The target was eukaryotic translation initiation factor 5 from Adineta steineri, possibly a single domain of it.

Target sequence: MPKLLAKVEGTGNGIKTVIVNASAIAKALSRPTTYVTKFFGCELGAQVQMNAKDDRYIVNGSHDCEKLQNLLDAFIKRFVLCPNCDNPETRLVCLVL

Starting antibody Fv, numbered sequentially along its heavy (H:) and light (L:) chains: VH: QVQLVQSGAEVKKPGSSVKVSCKASGGTYRSPESSWVRQAPGQGLEWMGWILDFPGMANYAQKFQGRVIITADESSNTAYMELNSLKSEDTAVYYCAKDKDDDDDDDDDDDNNALEIWGQGTMVTVSS VL: DIVLTQTPLSLPVSLGDQASISCRSSQSSDDDDENGSIHWYLQKPGQSPKLLIYKTSERDSGVPDRFSGSGSGTDFTLKISRVEAEDLGVYFCSQPGAAFRQTFGAGTKLELK

Co-folded model of the target and the binder:
């Protein structure tokens, strides 16, 4: 799975963090890119902007790559790797064994 | 065209709980997010919370944190809002609502959160 | 958190009048363009709210062209060029915020004189 790459754009109240490789991450997870981005918005208490046509996925505010990578790991643990935790349609096999 | 049909009116006592259902029917139903909004008699609209049906991630207004649980069941195309520890000020009409455009499409306004499809509302009366 | 202030709270009109409703946001849009996120809803008596305008100026499907939205930054306006009887009711503006939160204005009641 690719490493999360993020770029901070803008200044002042217009500071945004662009997730440069959001689509590549989503493809590796077999999940919609919007799910990962929405998770970031909820966990960071931030507004997000998503444009699939232009491949732009943005979380408002300044967020460093390490924090975003840690959130991505939490998303993967909750919603990708452990399907017996609750959601039958995420159907990925939990490989804890 | 998608329609949202909510469960019927309820009369509750203070301290009890209510669970309102919201079933999507008709049209093309996609992996949607939905919101819950209430309106006390003669008052404005108050956002309660939001759910992304898959993977079942929810977020709540601070006022309701700890009292509200919003869930979804894809197999029945039904979302639920449960409000606990009811008080008389919880007397209101409760609405579910969805963005009409449910796909992971390439539209610029994916995060505009316009509530295009609304349920008919469920009156919940809390009286002693 | 975002606060939306609608003015006026009550707007008495005669049919055929032009009506103008203001919504002021406590937070400006970060986009510095026409991508404002103010939405407008009409709630007729005894009905659910219905979307009229989204993204400041875009009419929802089936909304007559006598409705127009405008504004930027913190100041937004809904205009009705010629009020008809079916336009009576309460108008709400809303703005999405952080973590998919929605904020609603207090509403403007459009009513006959």

All structures and binding effects described here were predicted rather than measured, and may be mistaken.

The first candidate combined H:D104R in CDR-H3 with L:D30L in CDR-L1 and ranked about level with the start. Neither side chain at H:104 held a steady contact, and L:30 only grazed the target, at N13 and G14 before and G14 and Q49 after (unprefixed residues are the target's). Although the pose shifted, both positions stayed peripheral, and the parent sequence was retained.

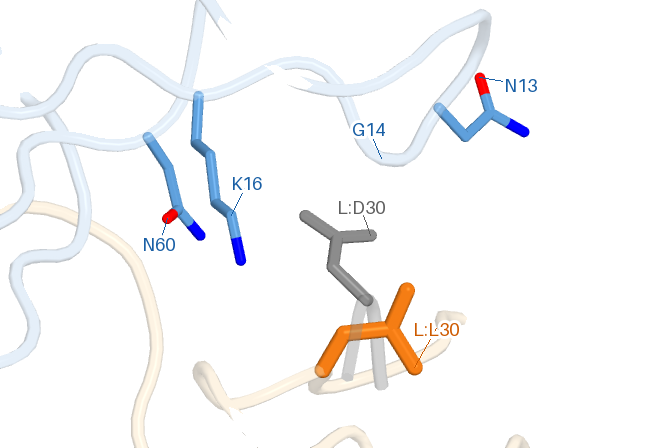
L:D30L near target N13, G14 and K16, with the old side chain gray, the new one orange and target residues blue. The close-ups each come from a single predicted structure, whose polar contacts are dashed; the text follows the consensus of the predictions, so the two can differ.

Pairing H:F54E in CDR-H2 with H:D111N in CDR-H3 also left the ranking essentially unchanged. The phenylalanine had packed against Y35 and hydrogen-bonded to it through the backbone, whereas the glutamate scarcely reached it. H:111 lost its contact with V48, while H:D109 settled against N51 in a shifted pose. Neither swap was kept.

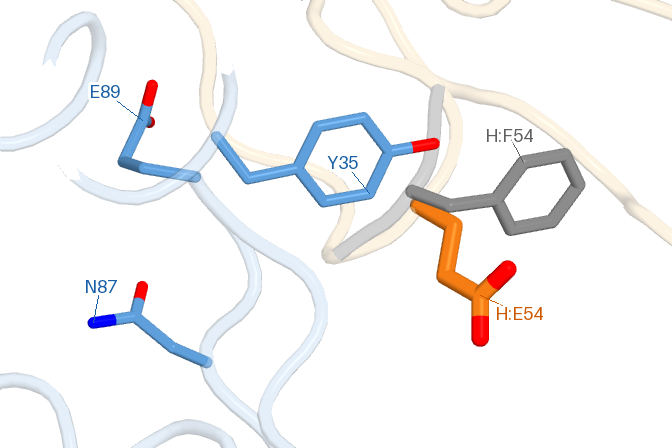
H:F54E with target Y35, N87 and E89.

With H:M57W in CDR-H2 and L:S37A in CDR-L1, the modelled interface deteriorated. H:M57 had rested on helical F39, L:S37 had made no steady contact, and the candidate gave no reliable pose. A rigid indole may have fitted less easily than flexible methionine, but the two swaps could not be separated.

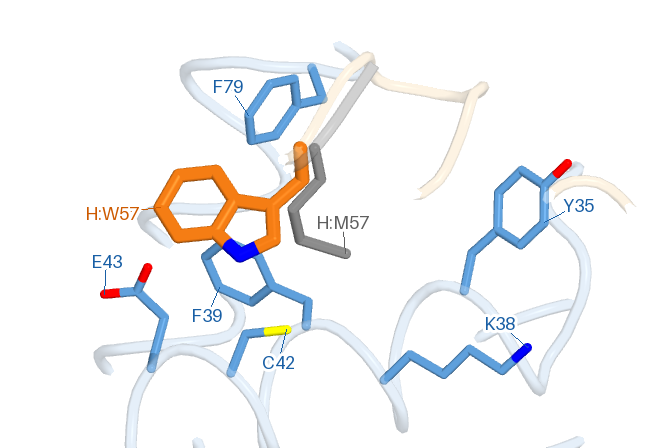
H:M57W with target Y35, K38, F39, C42 and F79.

The single CDR-H2 swap H:N59R ranked worse too. The asparagine had lain at the edge of C42, and with arginine the complex could not be placed with confidence. The long, charged side chain was perhaps hard to accommodate there.

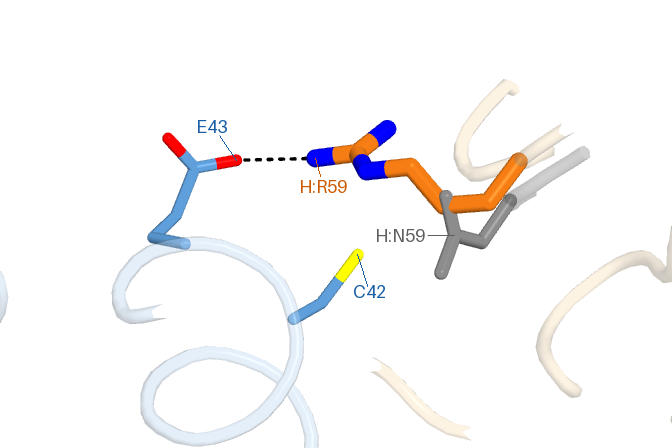
H:N59R with target C42 and E43.

H:P55I, in the same loop, improved the modelled interface. Proline had packed only on F79, while isoleucine reached both F79 and Y35 as the pose adjusted. A branched hydrocarbon plausibly covered more of this aromatic helical surface. The candidate became the parent sequence.

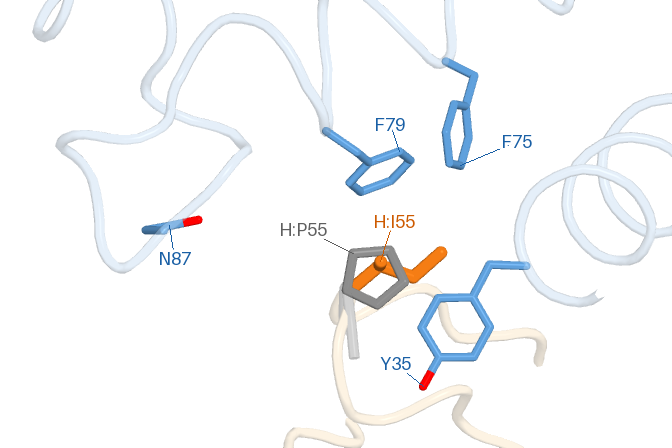
H:P55I with target Y35, F75 and F79.

A candidate carrying H:D105N in CDR-H3 and L:A98L in CDR-L3 ranked below the new parent. H:105 lost a marginal contact with K53. Leucine extended the alanine's packing on A46 to G45 and Q47, but the pose moved and the backbone hydrogen bond between L:A99 and A46 disappeared. Extra bulk against this target loop may have displaced CDR-L3, although the heavy-chain swap could also have contributed.

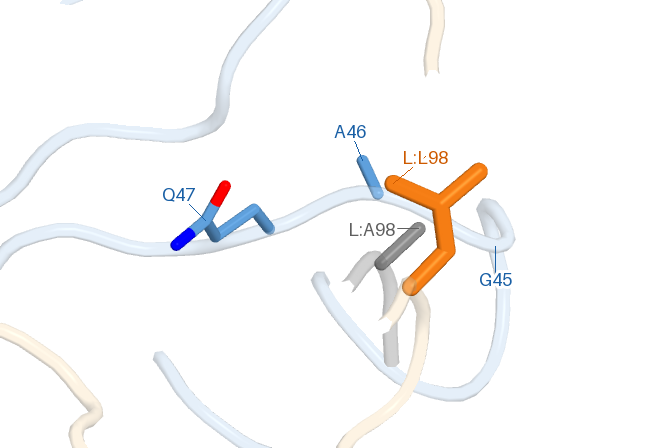
L:A98L with target G45, A46 and Q47.

H:F54E returned alongside L:D31K in CDR-L1, and the candidate ranked far better. This time the glutamate kept the phenylalanine's packing on Y35 and added a hydrogen bond to it. L:D31 had only brushed G14 and Q49 in the parent, whereas lysine lay against Q49 and bonded to the backbone of V48. In the shifted pose, H:D111 also engaged Q47 and V48. The binder thus gripped both the helix and the strand more fully, though neither swap could be credited alone. Both entered the parent sequence.

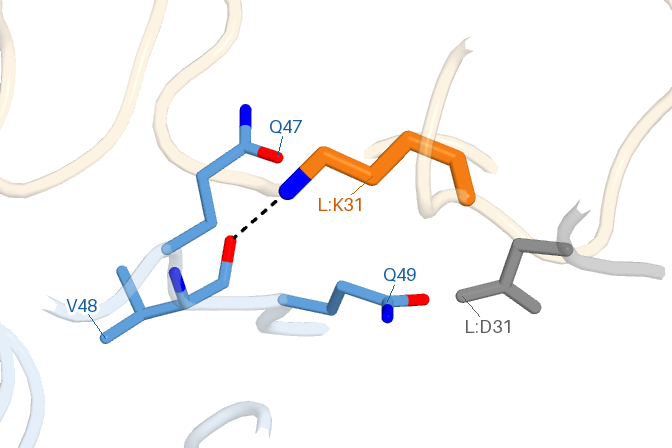
L:D31K with target Q47, V48 and Q49, the old binder laid onto the new pose.

H:D109N in CDR-H3 made no appreciable difference to the ranking. Both residues formed a backbone-to-backbone hydrogen bond with M50 in the strand, an interaction that needs no side-chain charge. L:K31 stopped packing on Q49, and the swap was not adopted.

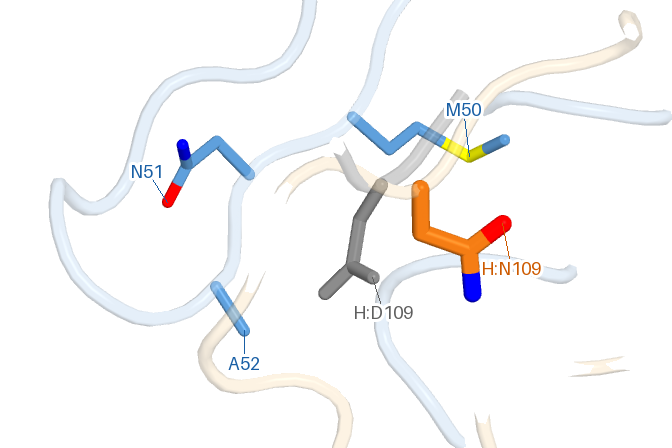
H:D109N with target M50, N51 and A52.

When H:M57W was combined with H:D108L in CDR-H3, the modelled interface deteriorated. Tryptophan added C42 to the methionine's contacts with K38, F39 and F79, and leucine packed on N51, which the aspartate had hardly met. However, H:W50 lost C42, and L:A98 exchanged Q47 for G45. The new indole may have crowded out its neighbour. Both candidates containing it had ranked worse, though each carried a second swap.

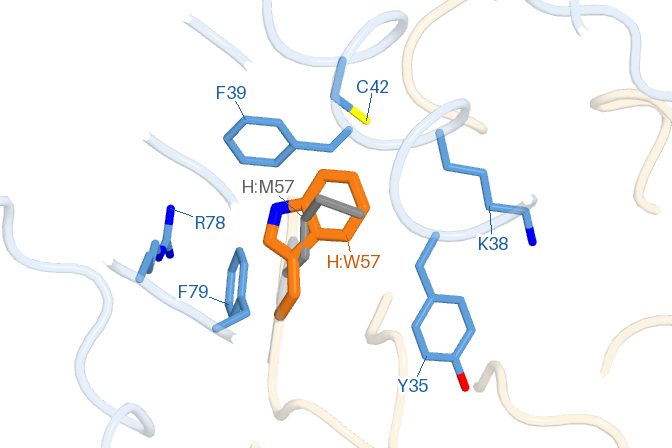
H:M57W with target K38, F39, C42 and F79.

H:D110Y in CDR-H3 and L:R101S in CDR-L3 together ranked on a par with the parent sequence, which stayed in place. Tyrosine packed on Q49 as aspartate had, and L:101 had no lasting contact in either form. The ring found no new partner, while H:D111 and L:A98 lost their packing on Q47 and H:D111 its bond to V48.

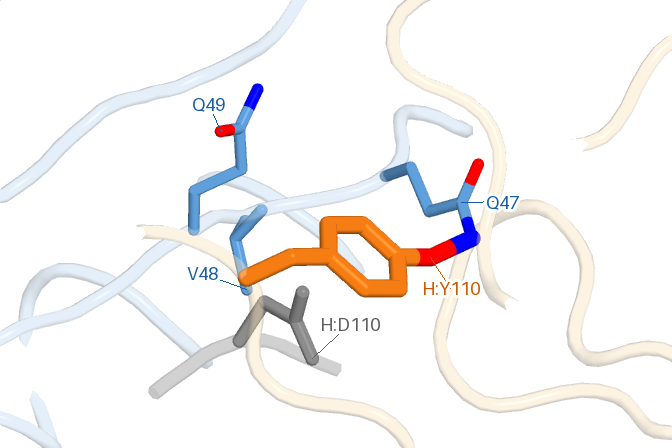
H:D110Y with target Q47, V48 and Q49, the old binder laid onto the new pose.

The ranking also held steady with L:K31M. Methionine preserved the packing on Q49 but gave up the hydrogen bond to the V48 backbone. Neither that bond nor the positive charge therefore seemed essential, and a long side chain lying along Q49 may have sufficed. Lysine was retained.

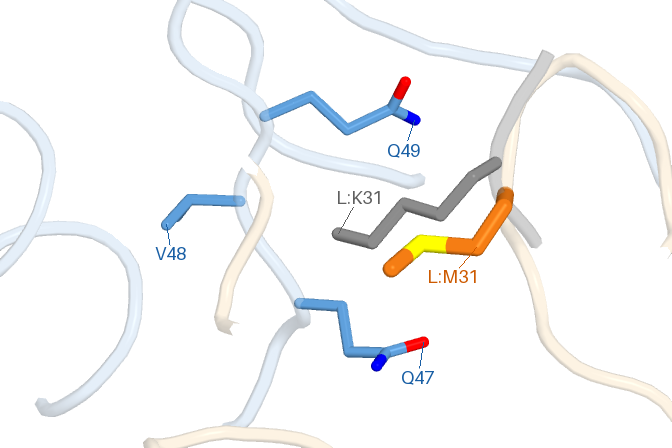
L:K31M with target Q47, V48 and Q49.

H:E33L in CDR-H1 ranked worse. The glutamate had formed a salt bridge with K38, which leucine barely approached. The pose shifted, with L:F100 moving from C42 to M50 and L:A98 leaving Q47. A hydrocarbon cannot balance the lysine's charge, and the lost ion pair probably accounted for the decline.

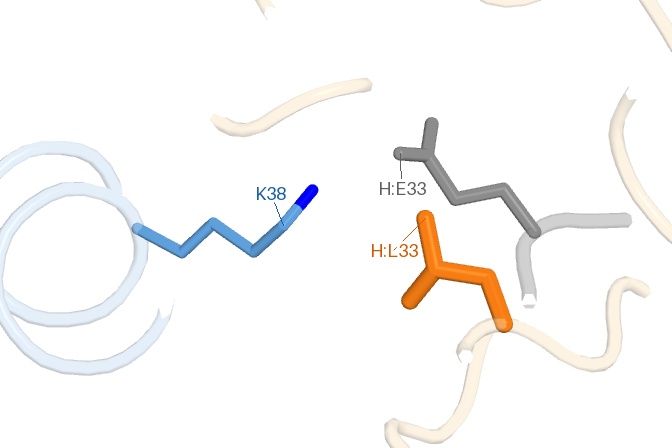
H:E33L with target K38.

Introducing H:D109Q left the modelled interface neither better nor worse. Glutamine kept the backbone hydrogen bond with M50 and added packing on that residue in a shifted pose. As with asparagine, the main chain appeared to supply what mattered, and the parent kept its aspartate.

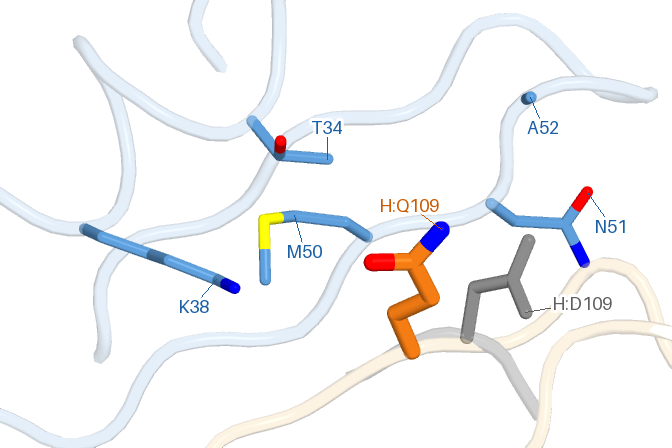
H:D109Q with target K38, M50 and N51.

H:L52R in CDR-H2 caused the modelled interface to deteriorate sharply. Leucine had packed against Y35, and with arginine no dependable pose emerged. Placing a positive charge on this aromatic surface, one helical turn from K38, probably introduced repulsion as well as spoiling a nonpolar contact.

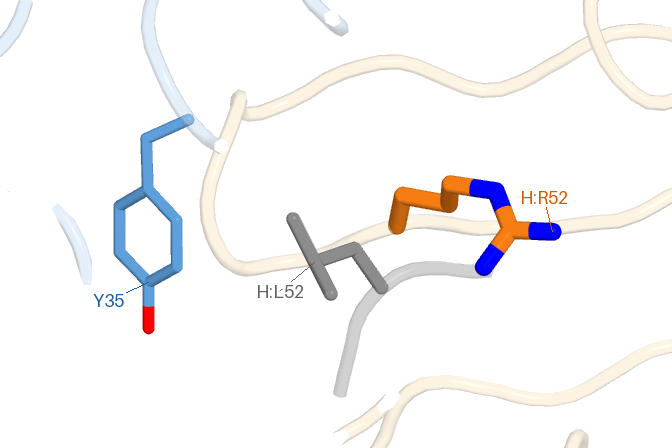
H:L52R with target Y35.

The CDR-L3 swap L:P96V ranked much like its parent and was set aside. Proline had just touched Q47, whereas valine hydrogen-bonded to it through the backbone. H:D110 gained contacts with A52 and H:W50 with K38, but H:D111 released Q47 and V48, so gains and losses may have cancelled.

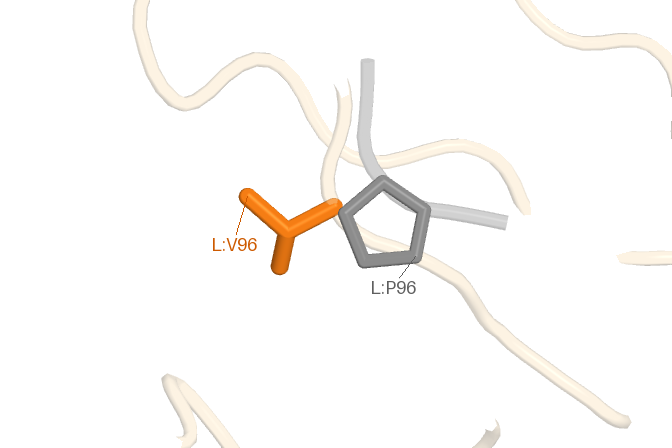
L:P96V, with no target residue close enough to be drawn.

With H:I55Q the candidate ranked far worse. Isoleucine had by then been packing against Y35, F75 and F79, while glutamine kept only a faint contact with F79. The pose shifted, H:E54 lost its hydrogen bond to Y35, and H:M57 left K38 and F79. Together with the earlier gain over proline, this suggested that the aromatic cluster favored a substantial nonpolar side chain over a polar amide.

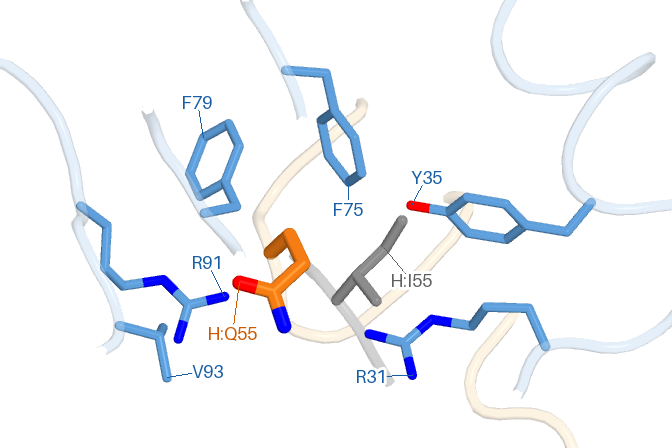
H:I55Q with target Y35, F75 and F79.

L:A99G in CDR-L3 ranked better. Alanine had skimmed G41, C42, G45 and A46, and glycine skimmed all but G45, so local contacts did not explain the gain. The additions lay in CDR-H3, where H:D109 formed a salt bridge with K38, H:D111 hydrogen-bonded to Q47 and H:D107 packed on A52. Removing the methyl group, or freeing the backbone, may have let the loops settle more closely. The swap was carried into the parent sequence.

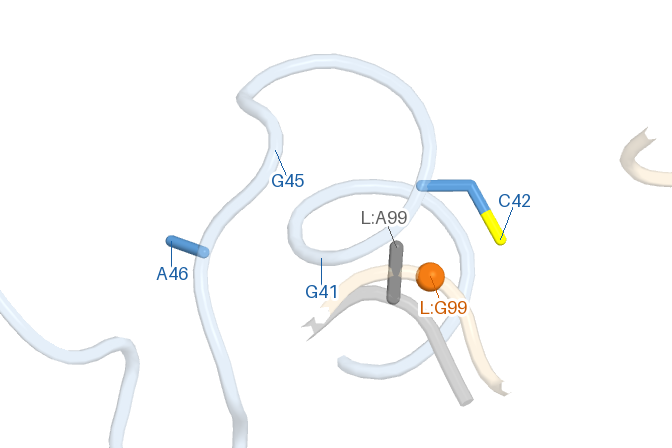
L:A99G with target G41, C42, G45 and A46.

Combining H:E33A in CDR-H1 with H:W50V in CDR-H2 made the modelled interface deteriorate severely. The smaller residues held no steady contact, forfeiting the salt bridge with K38 and the packing on C42. In the displaced pose, H:L52 lost Y35 and H:E54 its hydrogen bond there. The result agreed with the earlier cost of replacing H:E33, but left the tryptophan's own contribution unresolved.

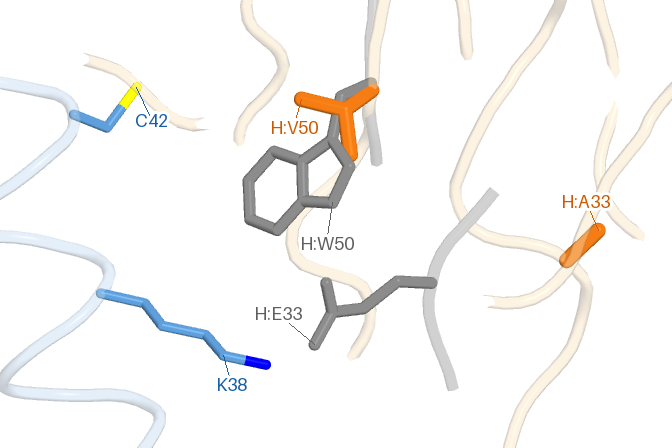
H:E33A and H:W50V with target K38 and C42.

The best design overall carried H:F54E, H:P55I, L:D31K and L:A99G. It ranked far better than the start, and its interface was predicted with confidence.

Final sequence: VH: QVQLVQSGAEVKKPGSSVKVSCKASGGTYRSPESSWVRQAPGQGLEWMGWILDEIGMANYAQKFQGRVIITADESSNTAYMELNSLKSEDTAVYYCAKDKDDDDDDDDDDDNNALEIWGQGTMVTVSS VL: DIVLTQTPLSLPVSLGDQASISCRSSQSSDKDDENGSIHWYLQKPGQSPKLLIYKTSERDSGVPDRFSGSGSGTDFTLKISRVEAEDLGVYFCSQPGAGFRQTFGAGTKLELK

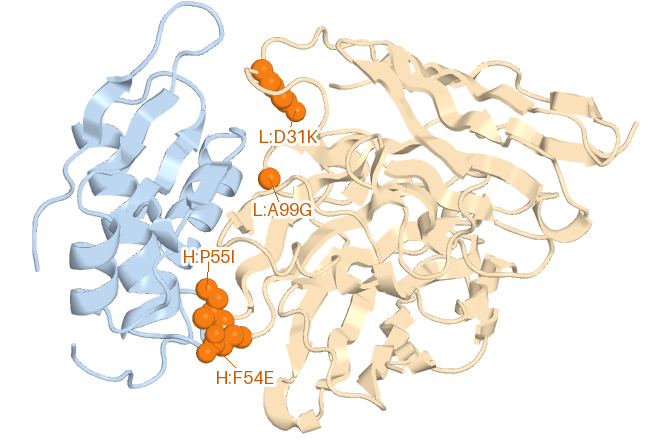
The whole final complex, with the target pale blue, the binder pale orange and side chains that differ from the start as orange spheres.

Taken together, the predictions favored a binder that covered the target's aromatic helical surface with nonpolar side chains: isoleucine at H:55 against Y35, F75 and F79, leucine at H:52 against Y35, and methionine at H:57 across K38, F39 and F79. Glutamate at H:54 could hydrogen-bond to Y35, although its benefit was never isolated. K38 called for an acidic partner at H:33, supported in the final model by H:D109, while H:W50, H:N59 and L:F100 enclosed C42.

Along Q47 to M50, the models relied largely on hydrogen bonds from the H:109 backbone, H:D111 and H:N112, and tolerated several side chains at H:109 and either lysine or methionine at L:31. Beside G45 and A46 they favored small residues, with glycine at L:99 and, less certainly, alanine at L:98. The changes they disfavored were arginine at H:52 or H:59, a polar amide at H:55, loss of the acid at H:33 and, on the evidence of paired swaps only, tryptophan at H:57.